# Mutating a minibinder against a DUF2911 domain-containing protein

Target sequence: MMGAPLNRLMAVMAVLTAVSAAQQAATSSSASASGSSASSSTATCSLEDGKELYVRYNAIPASKERIVNGKPFTPGGSPMTLFTETKLGFGNSTIPVGAYSLYAIPGKDHWTLVVNKNVTAGSAYDERQDLARGPMETAQVSDPGSTLDIAFAHVGPRCTLRIYFGKSASFADFMEK

Starting binder sequence: QAIEELEELLKKLDHDPSYKDAAKRFKSLYKKYPEFKSFFQAYAGDDKGSMRRILRFILRIAKREEEEQ

The two are predicted to dock like this:
């Protein structure tokens, strides 16, 4: 006669405990590896004359890859890709209308952004195909996102590429010419 | 001209996502339209959404150049 009320109380306590622990474990263990094609993302800069540039990238989780000083950052095994319908200034170089591979090379104090003419998928980085190089300004992010996030900020003829990965933020300016 | 051929390919991709020859056809266009070579070569080989976006981007450039004539 006494066992039935205790079973209902025990079940309620077990359900509350299991729900909080299982939901956090399930959400942390969910299928982050299944989204390689779903990780393809773009960032677009629309200029006032109606011309655009955009960057295509793999929005990998920040927990899945490490930044290595001196090693080109190729998120998800491929470089980022720049597409531009207008001539751009970057560093001391001009980037014609076209598509290019972008390599961000981490350094101790700052990153270097490389614009490279070889866009063929699966190709290794070839410095001989570099079109332009320039330093990236860097900063720390106090509330980092969980994935690689690339965005543009647009002011007049300037498109600032912003790369957010973990606590790291890196910035480079492209100027419409 | 390039505009007509590229619009036809884009229309096929919009109406038939299973269009099986799309990647082969898309990759062959760089020989025919060398002015857009880097755009065609930037296709990564496994995503028709990326192919459609590149096609739309080239079309914007080509149509703007035609209007400036």
């Amino acid at each position: 006669m006494m066992g039935a009320p205790l079973n209902r109380l025990m079940a309620v306590m077990a359900v509350l405990t299991a729900v909080s622990a299982a939901q956090q474990a399930a959400t942390s263990s969910s299928a982050s590896a299944s989204g390689s094609s779903a990780s393809s993302s773009t960032a677009t800069c629309s200029l006032e004359d109606g011309k655009e540039l955009y960057v295509r990238y793999n929005a990998i989780p920040a927990s899945k890859e490490r930044i290595v000083n001196g090693k080109p950052f190729t998120p998800g095994g491929s470089p980022m890709t720049l597409f531009t319908e207008t001539k751009l200034g970057f560093g001391n170089s001009t980037i014609p209308v076209g598509a290019y591979s972008l390599y961000a090379i981490p350094g101790k104090d700052h990153w270097t952004l490389v614009v490279n003419k070889n866009v063929t998928a699966g190709s290794a980085y070839d410095e001989r195909q570099d079109l332009a190089r320039g330093p990236m300004e860097t900063a720390q992010v106090s509330d980092p996102g969980s994935t690689l996030d690339i965005a543009f900020a647009h002011v007049g003829p300037r498109c600032t590429l912003r790369i957010y990965f973990g606590k790291s933020a890196s910035f480079a300016d492209f100027m419409e010419k | 001209q390039a505009i007509e051929e590229l619009e036809e390919l884009l229309k096929k991709l919009d109406h038939d996502p299973s269009y099986k020859d799309a990647a082969k056809r898309f990759k062959s266009l760089y020989k025919k339209y060398p002015e857009f070579k880097s755009f065609f070569q930037a296709y990564a080989g496994d995503d028709k959404g990326s192919m459609r976006r590149i096609l739309r981007f080239i079309l914007r450039i080509a149509k703007r150049e035609e209007e400036e004539q």

All structures and binding outcomes described here were computed, not measured.

## A44Y/S50W/R64K

The predicted effect of A44Y/S50W/R64K on binding was strongly unfavorable. In the starting binder, loop residue Ala44 grazed the target, while on helix 4 Ser50 hydrogen-bonded to target Arg56, and Arg64 contacted target Gly50 and Lys51 and paired with Glu85. The mutant could not be placed reliably, perhaps because two new aromatic rings crowded the area around target Arg56. The starting design remained the parent sequence.

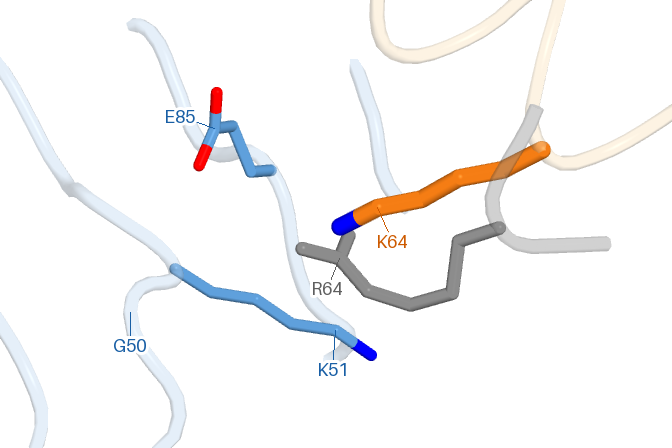
R64K is shown with the old side chain gray, the new one orange, and target Gly50, Lys51 and Glu85 blue. Throughout, dashed lines are the polar contacts of just the one model drawn; the description keeps to bonds found in a majority of the models.

## F39S/Q41R/A42W

Swapping in F39S/Q41R/A42W gave a far weaker predicted binder. On helix 3, Phe39 had rested against target Phe83, Val97, Gly98 and Ala99, Ala42 had fitted against target Phe83 and Val119, and Gln41 was peripheral. No dependable binding mode emerged. Stripping one hydrophobic contact and overfilling another could explain that, though the effects were not separated.

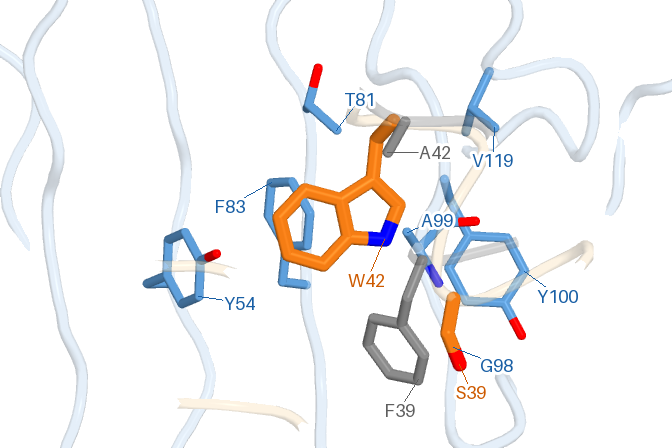
A42W and F39S are overlaid on the earlier pose, near target Phe83, Ala99 and Val119.

## Y43R/R53F/I54Q

On this prediction, Y43R/R53F/I54Q made binding much weaker. Binder Arg53 had hydrogen-bonded to target Thr42 and Thr44, Ile54 had leaned on target Phe83, and Tyr43 had brushed target Arg56. The mutant's placement was uncertain. A polar amide beside target Phe83 and another positive charge near Arg56 were both plausible liabilities.

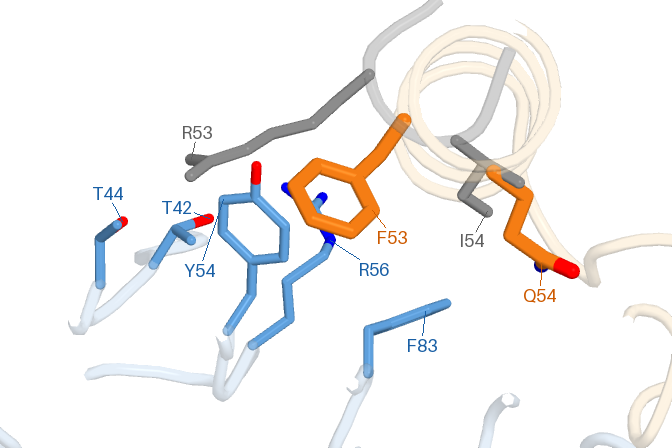
R53F and I54Q appear with target Thr42, Thr44, Tyr54, Arg56 and Phe83.

## Q1N/L10I/K48L

The Q1N/L10I/K48L mutant gained predicted affinity and became the parent sequence. These positions, at the binder's N-terminus and in helices 1 and 4, made no persistent target contact before or after. Elsewhere, binder Ser50 lost its hydrogen bond to target Arg56. The contacts did not explain the gain.

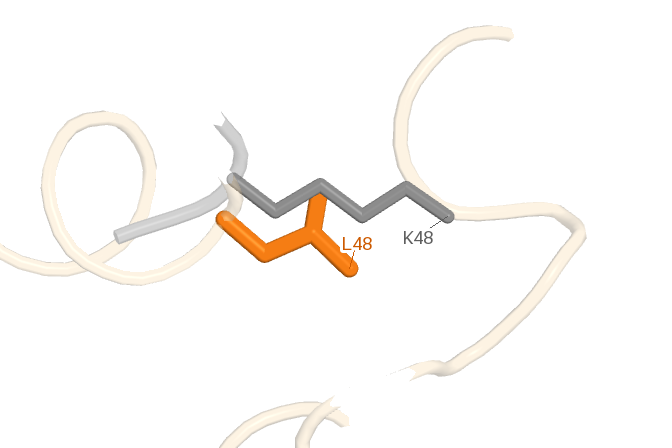
K48L is shown with no target residue near enough to draw.

## F57I

F57I was expected to strengthen the complex, and it was carried forward. On helix 4, Phe57 had spread across target Glu52, Tyr54, Phe83, Thr84 and Glu85, whereas isoleucine touched only Phe83 and Glu85. The binder shifted, and its Arg53 and Arg60 gained salt bridges to target Glu52, although Phe39 let go of target Ala99 and Arg60 of the target Gly50 backbone. The smaller side chain may have let the helix settle better while keeping a hydrophobic contact.

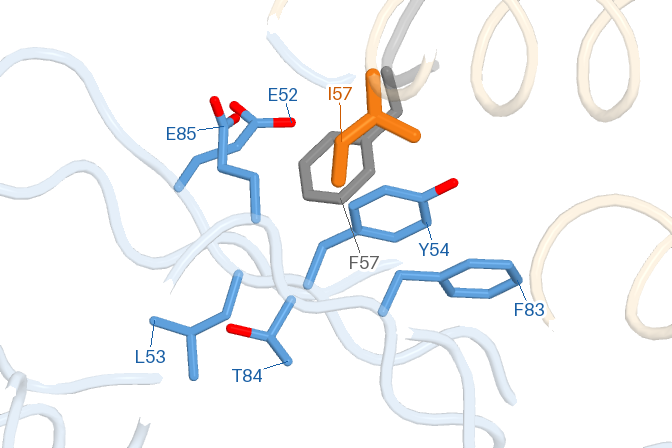
F57I is shown against target Glu52, Tyr54, Phe83 and Glu85.

## R53D/I57F/R64V

R53D/I57F/R64V probably impaired binding severely, judging by the prediction. It removed the arginines paired with target Glu52 and Glu85, and no convincing complex formed. Binder Phe57 had been compatible with docking earlier, so suspicion fell more on the charge changes, including an aspartate that could repel target Glu52.

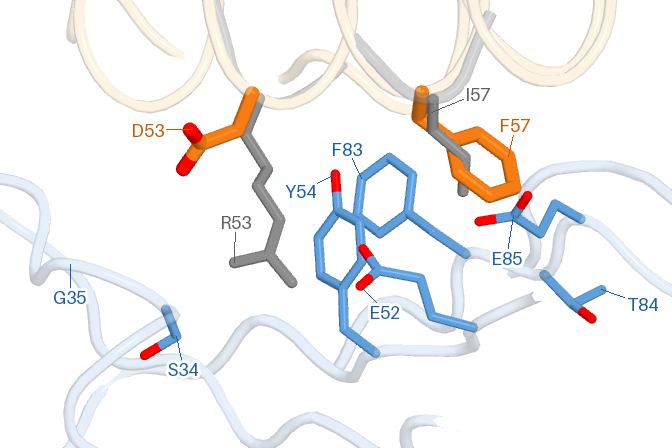
I57F and R53D are superposed on the earlier pose, with target Glu52, Tyr54, Phe83 and Glu85.

## F39M/Q41E/A44V

For F39M/Q41E/A44V, the computed verdict was unfavorable. Binder Met39 kept target Gly98 but lost the ring's contacts with Phe83 and Val97, and binder Ile57 also came off Phe83. Glu41 remained marginal, while Val44 gained packing against target Ala121. Poorer coverage of target Phe83 seemed the likeliest cost, though no single mutation could be blamed.

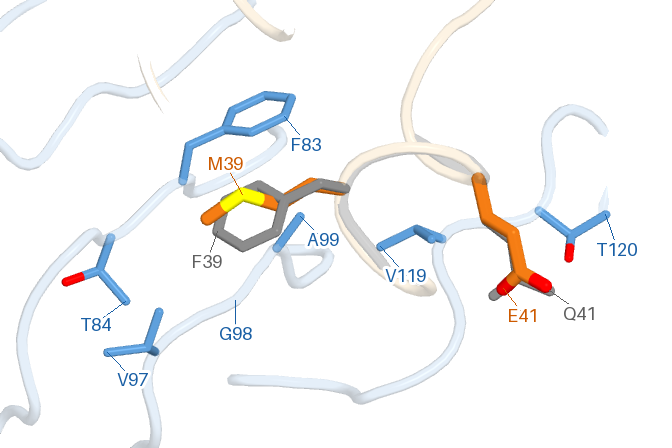
F39M and Q41E appear beside target Phe83, Val97, Gly98 and Val119.

## R60K

With R60K swapped in, predicted binding stayed about level with the parent sequence, and the mutation was not kept. On helix 4, lysine preserved the salt bridges to target Glu52 and Glu85, gave up packing on Glu52 and added a hydrogen bond to the Gly50 backbone. Positive charge appeared to matter more here than which side chain supplied it.

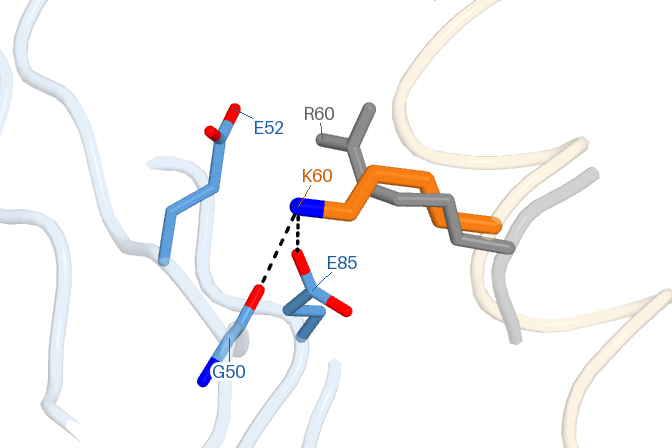
R60K is shown with target Gly50, Glu52 and Glu85.

## D47S/R53Y/I54T

As modelled, D47S/R53Y/I54T made binding far weaker. The binder's loop residue Asp47 had hardly engaged the target, but Arg53 had contacted target Thr44, Glu52 and Tyr54, and Ile54 had covered target Phe83. Losing a charge and some hydrophobic surface together could have been responsible, but there was no trustworthy pose to inspect.

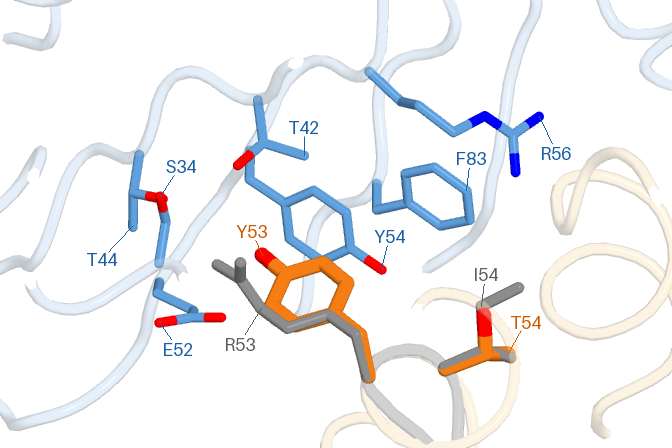
R53Y and I54T are laid onto the earlier pose, near target Thr44, Glu52, Tyr54 and Phe83.

## S38F/Q41Y/R60M

The S38F/Q41Y/R60M mutant lost a great deal of predicted affinity and had no well-defined placement. Binder Ser38 had hydrogen-bonded to the backbone of target Ala99, and Gln41 had skimmed the interface edge. Phenylalanine lacks serine's hydroxyl and needs much more room, while methionine cannot replace the two salt bridges of binder Arg60. Either could have contributed.

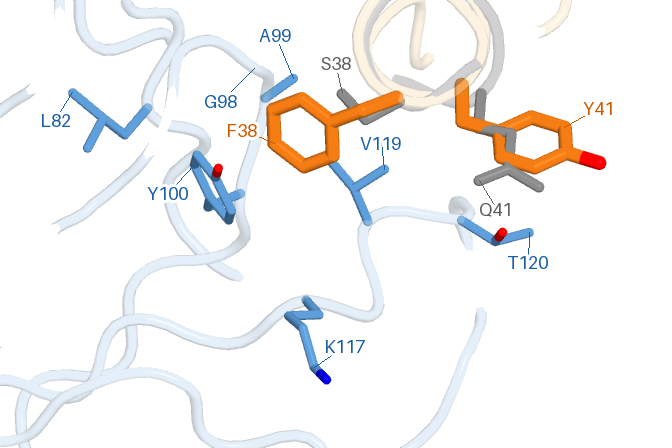
S38F and Q41Y are overlaid on the earlier pose, beside target Ala99, Val119 and Thr120.

## R53M/I54Y/I57R

R53M/I54Y/I57R was expected to weaken the complex greatly. Binder Met53 made no lasting contact, although the new tyrosine still reached target Phe83. Arg57 hydrogen-bonded to and lay against target Tyr54, abandoning isoleucine's contacts with Phe83 and Glu85, and binder Ile61 left target Val97. New polar contacts, including a salt bridge from binder Glu68 to target Lys51, apparently did not make up for the losses.

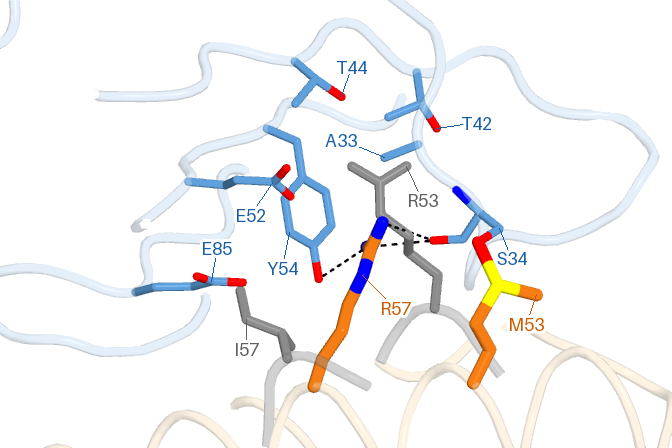
I57R and R53M appear with target Thr44, Glu52, Tyr54 and Glu85.

## A44S

A44S probably made little difference to binding, by this prediction, and was not retained. The binder's alanine had lightly touched target Arg56 and Ala121, and serine only grazed Arg56. It was presumably too short to bring its hydroxyl to a useful partner.

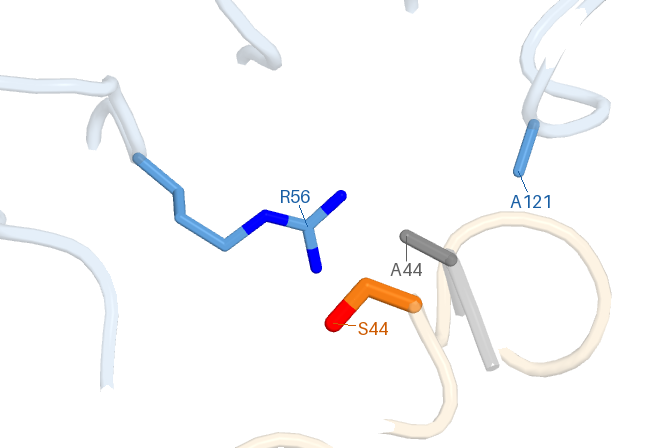
A44S is shown near target Arg56 and Ala121.

## A42E/Y43L/A44P

The computed call on A42E/Y43L/A44P was strongly unfavorable. Binder Ala42, at the end of helix 3, had hydrogen-bonded through its backbone to target Arg56, which the next two residues only brushed. The mutant found no reliable position. Glutamate may have been poorly tolerated against target Phe83 and Val119, or proline may have distorted the loop.

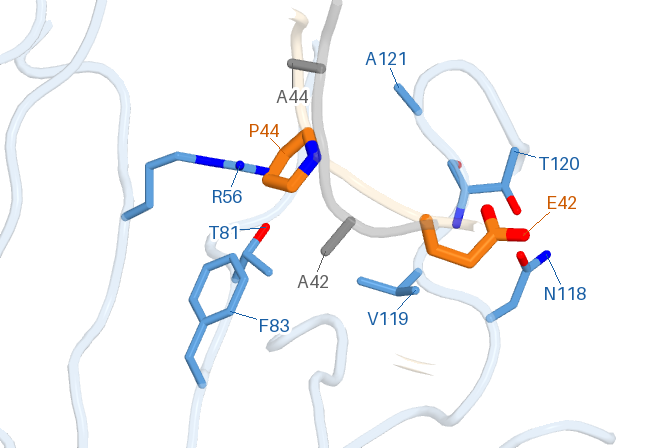
A42E and A44P are superposed on the earlier pose, with target Arg56, Phe83, Val119 and Ala121.

## A42Y/D47Y/R53Y

Introducing A42Y/D47Y/R53Y left a much weaker predicted binder, docked in a different pose. Binder Tyr42 hydrogen-bonded to target Arg56 and touched Thr81, Phe83 and Val119, while Tyr47 had no stable partner. Tyr53 lay on target Arg56 and Phe83 instead of arginine's former partners. The rings may have forced the binder out of a better overall fit, despite finding contacts of their own.

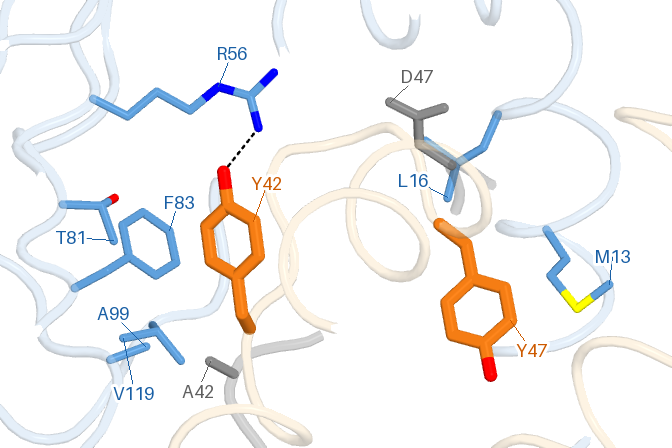
A42Y and D47Y are shown with target Arg56, Thr81, Phe83 and Val119, the old binder laid onto the new pose.

## L13I/A44R/R64F

On this prediction, L13I/A44R/R64F made binding stronger, and all three mutations were kept. Where alanine had scarcely reached, binder Arg44 hydrogen-bonded to target Thr81 and the Pro79 backbone and packed against Ala121 and Arg56, despite the latter's like charge. Phe64 gave up the salt bridge to target Glu85 and rested on Gly50 and Lys51. Position 13, in helix 1, stayed out of contact.

The pose shifted, with binder Arg60 gaining a hydrogen bond to the target Gly50 backbone, Glu68 pairing with target Lys51, and Arg53 losing its contacts. The reach of Arg44 was an attractive explanation for the gain, but no mutant isolated it.

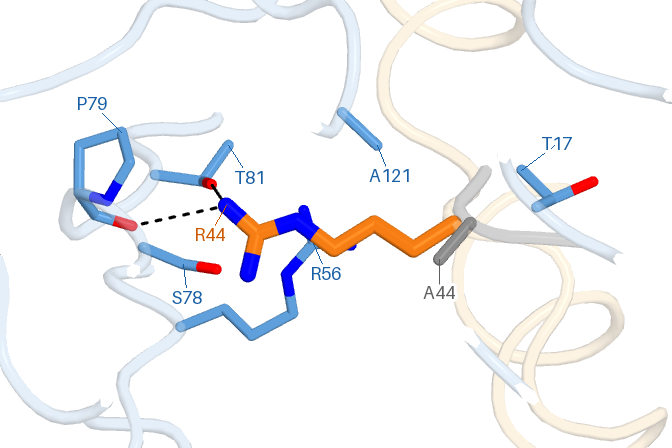
A44R is shown with target Arg56, Pro79, Thr81 and Ala121, the old binder laid onto the new pose.

## The final design and what the predictions favored

The best design combined Q1N/L10I/L13I/A44R/K48L/F57I/R64F. It was predicted to bind far better than the starting binder, with a confidently modelled interface.

Final sequence: NAIEELEELIKKIDHDPSYKDAAKRFKSLYKKYPEFKSFFQAYRGDDLGSMRRILRIILRIAKFEEEEQ

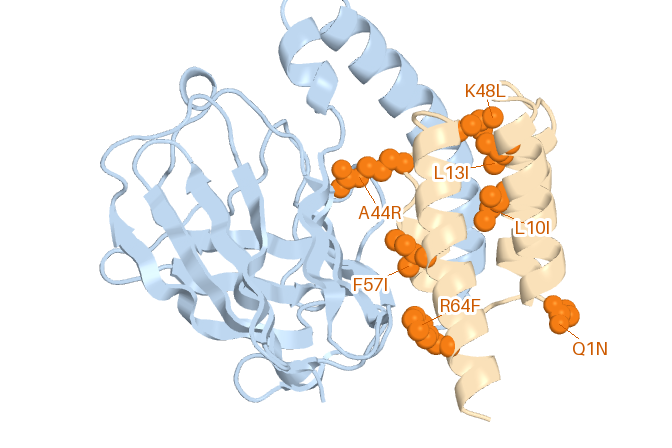
The final complex is shown with the target pale blue, the binder pale orange and the side chains that differ from the start as orange spheres.

The predictions favored hydrophobic coverage of target Phe83 and its neighbors, supplied by an aromatic ring at binder position 39, a small alanine at 42, and isoleucines at 54, 57 and 61. Of these preferences, only isoleucine over phenylalanine at 57 was tested alone.

Around that center, they favored a positive charge at binder position 60, either arginine or lysine, facing target Glu52 and Glu85. The best design also used a small hydroxyl at 38 for the target Ala99 backbone, a long hydrogen-bond donor at 44 for target Pro79 and Thr81, and Phe64 and Glu68 beside target Lys51.

The binder changes to avoid, all inferred from combined mutations, were bulk at 38, bulk or negative charge at 42, loss of the ring at 39, polar side chains at 54 or 57, and loss of charge at 60. Every mutant replacing Arg53 also fared far worse, but each carried other mutations and Arg53 made no steady contact in the final model, so its own role remained unsettled.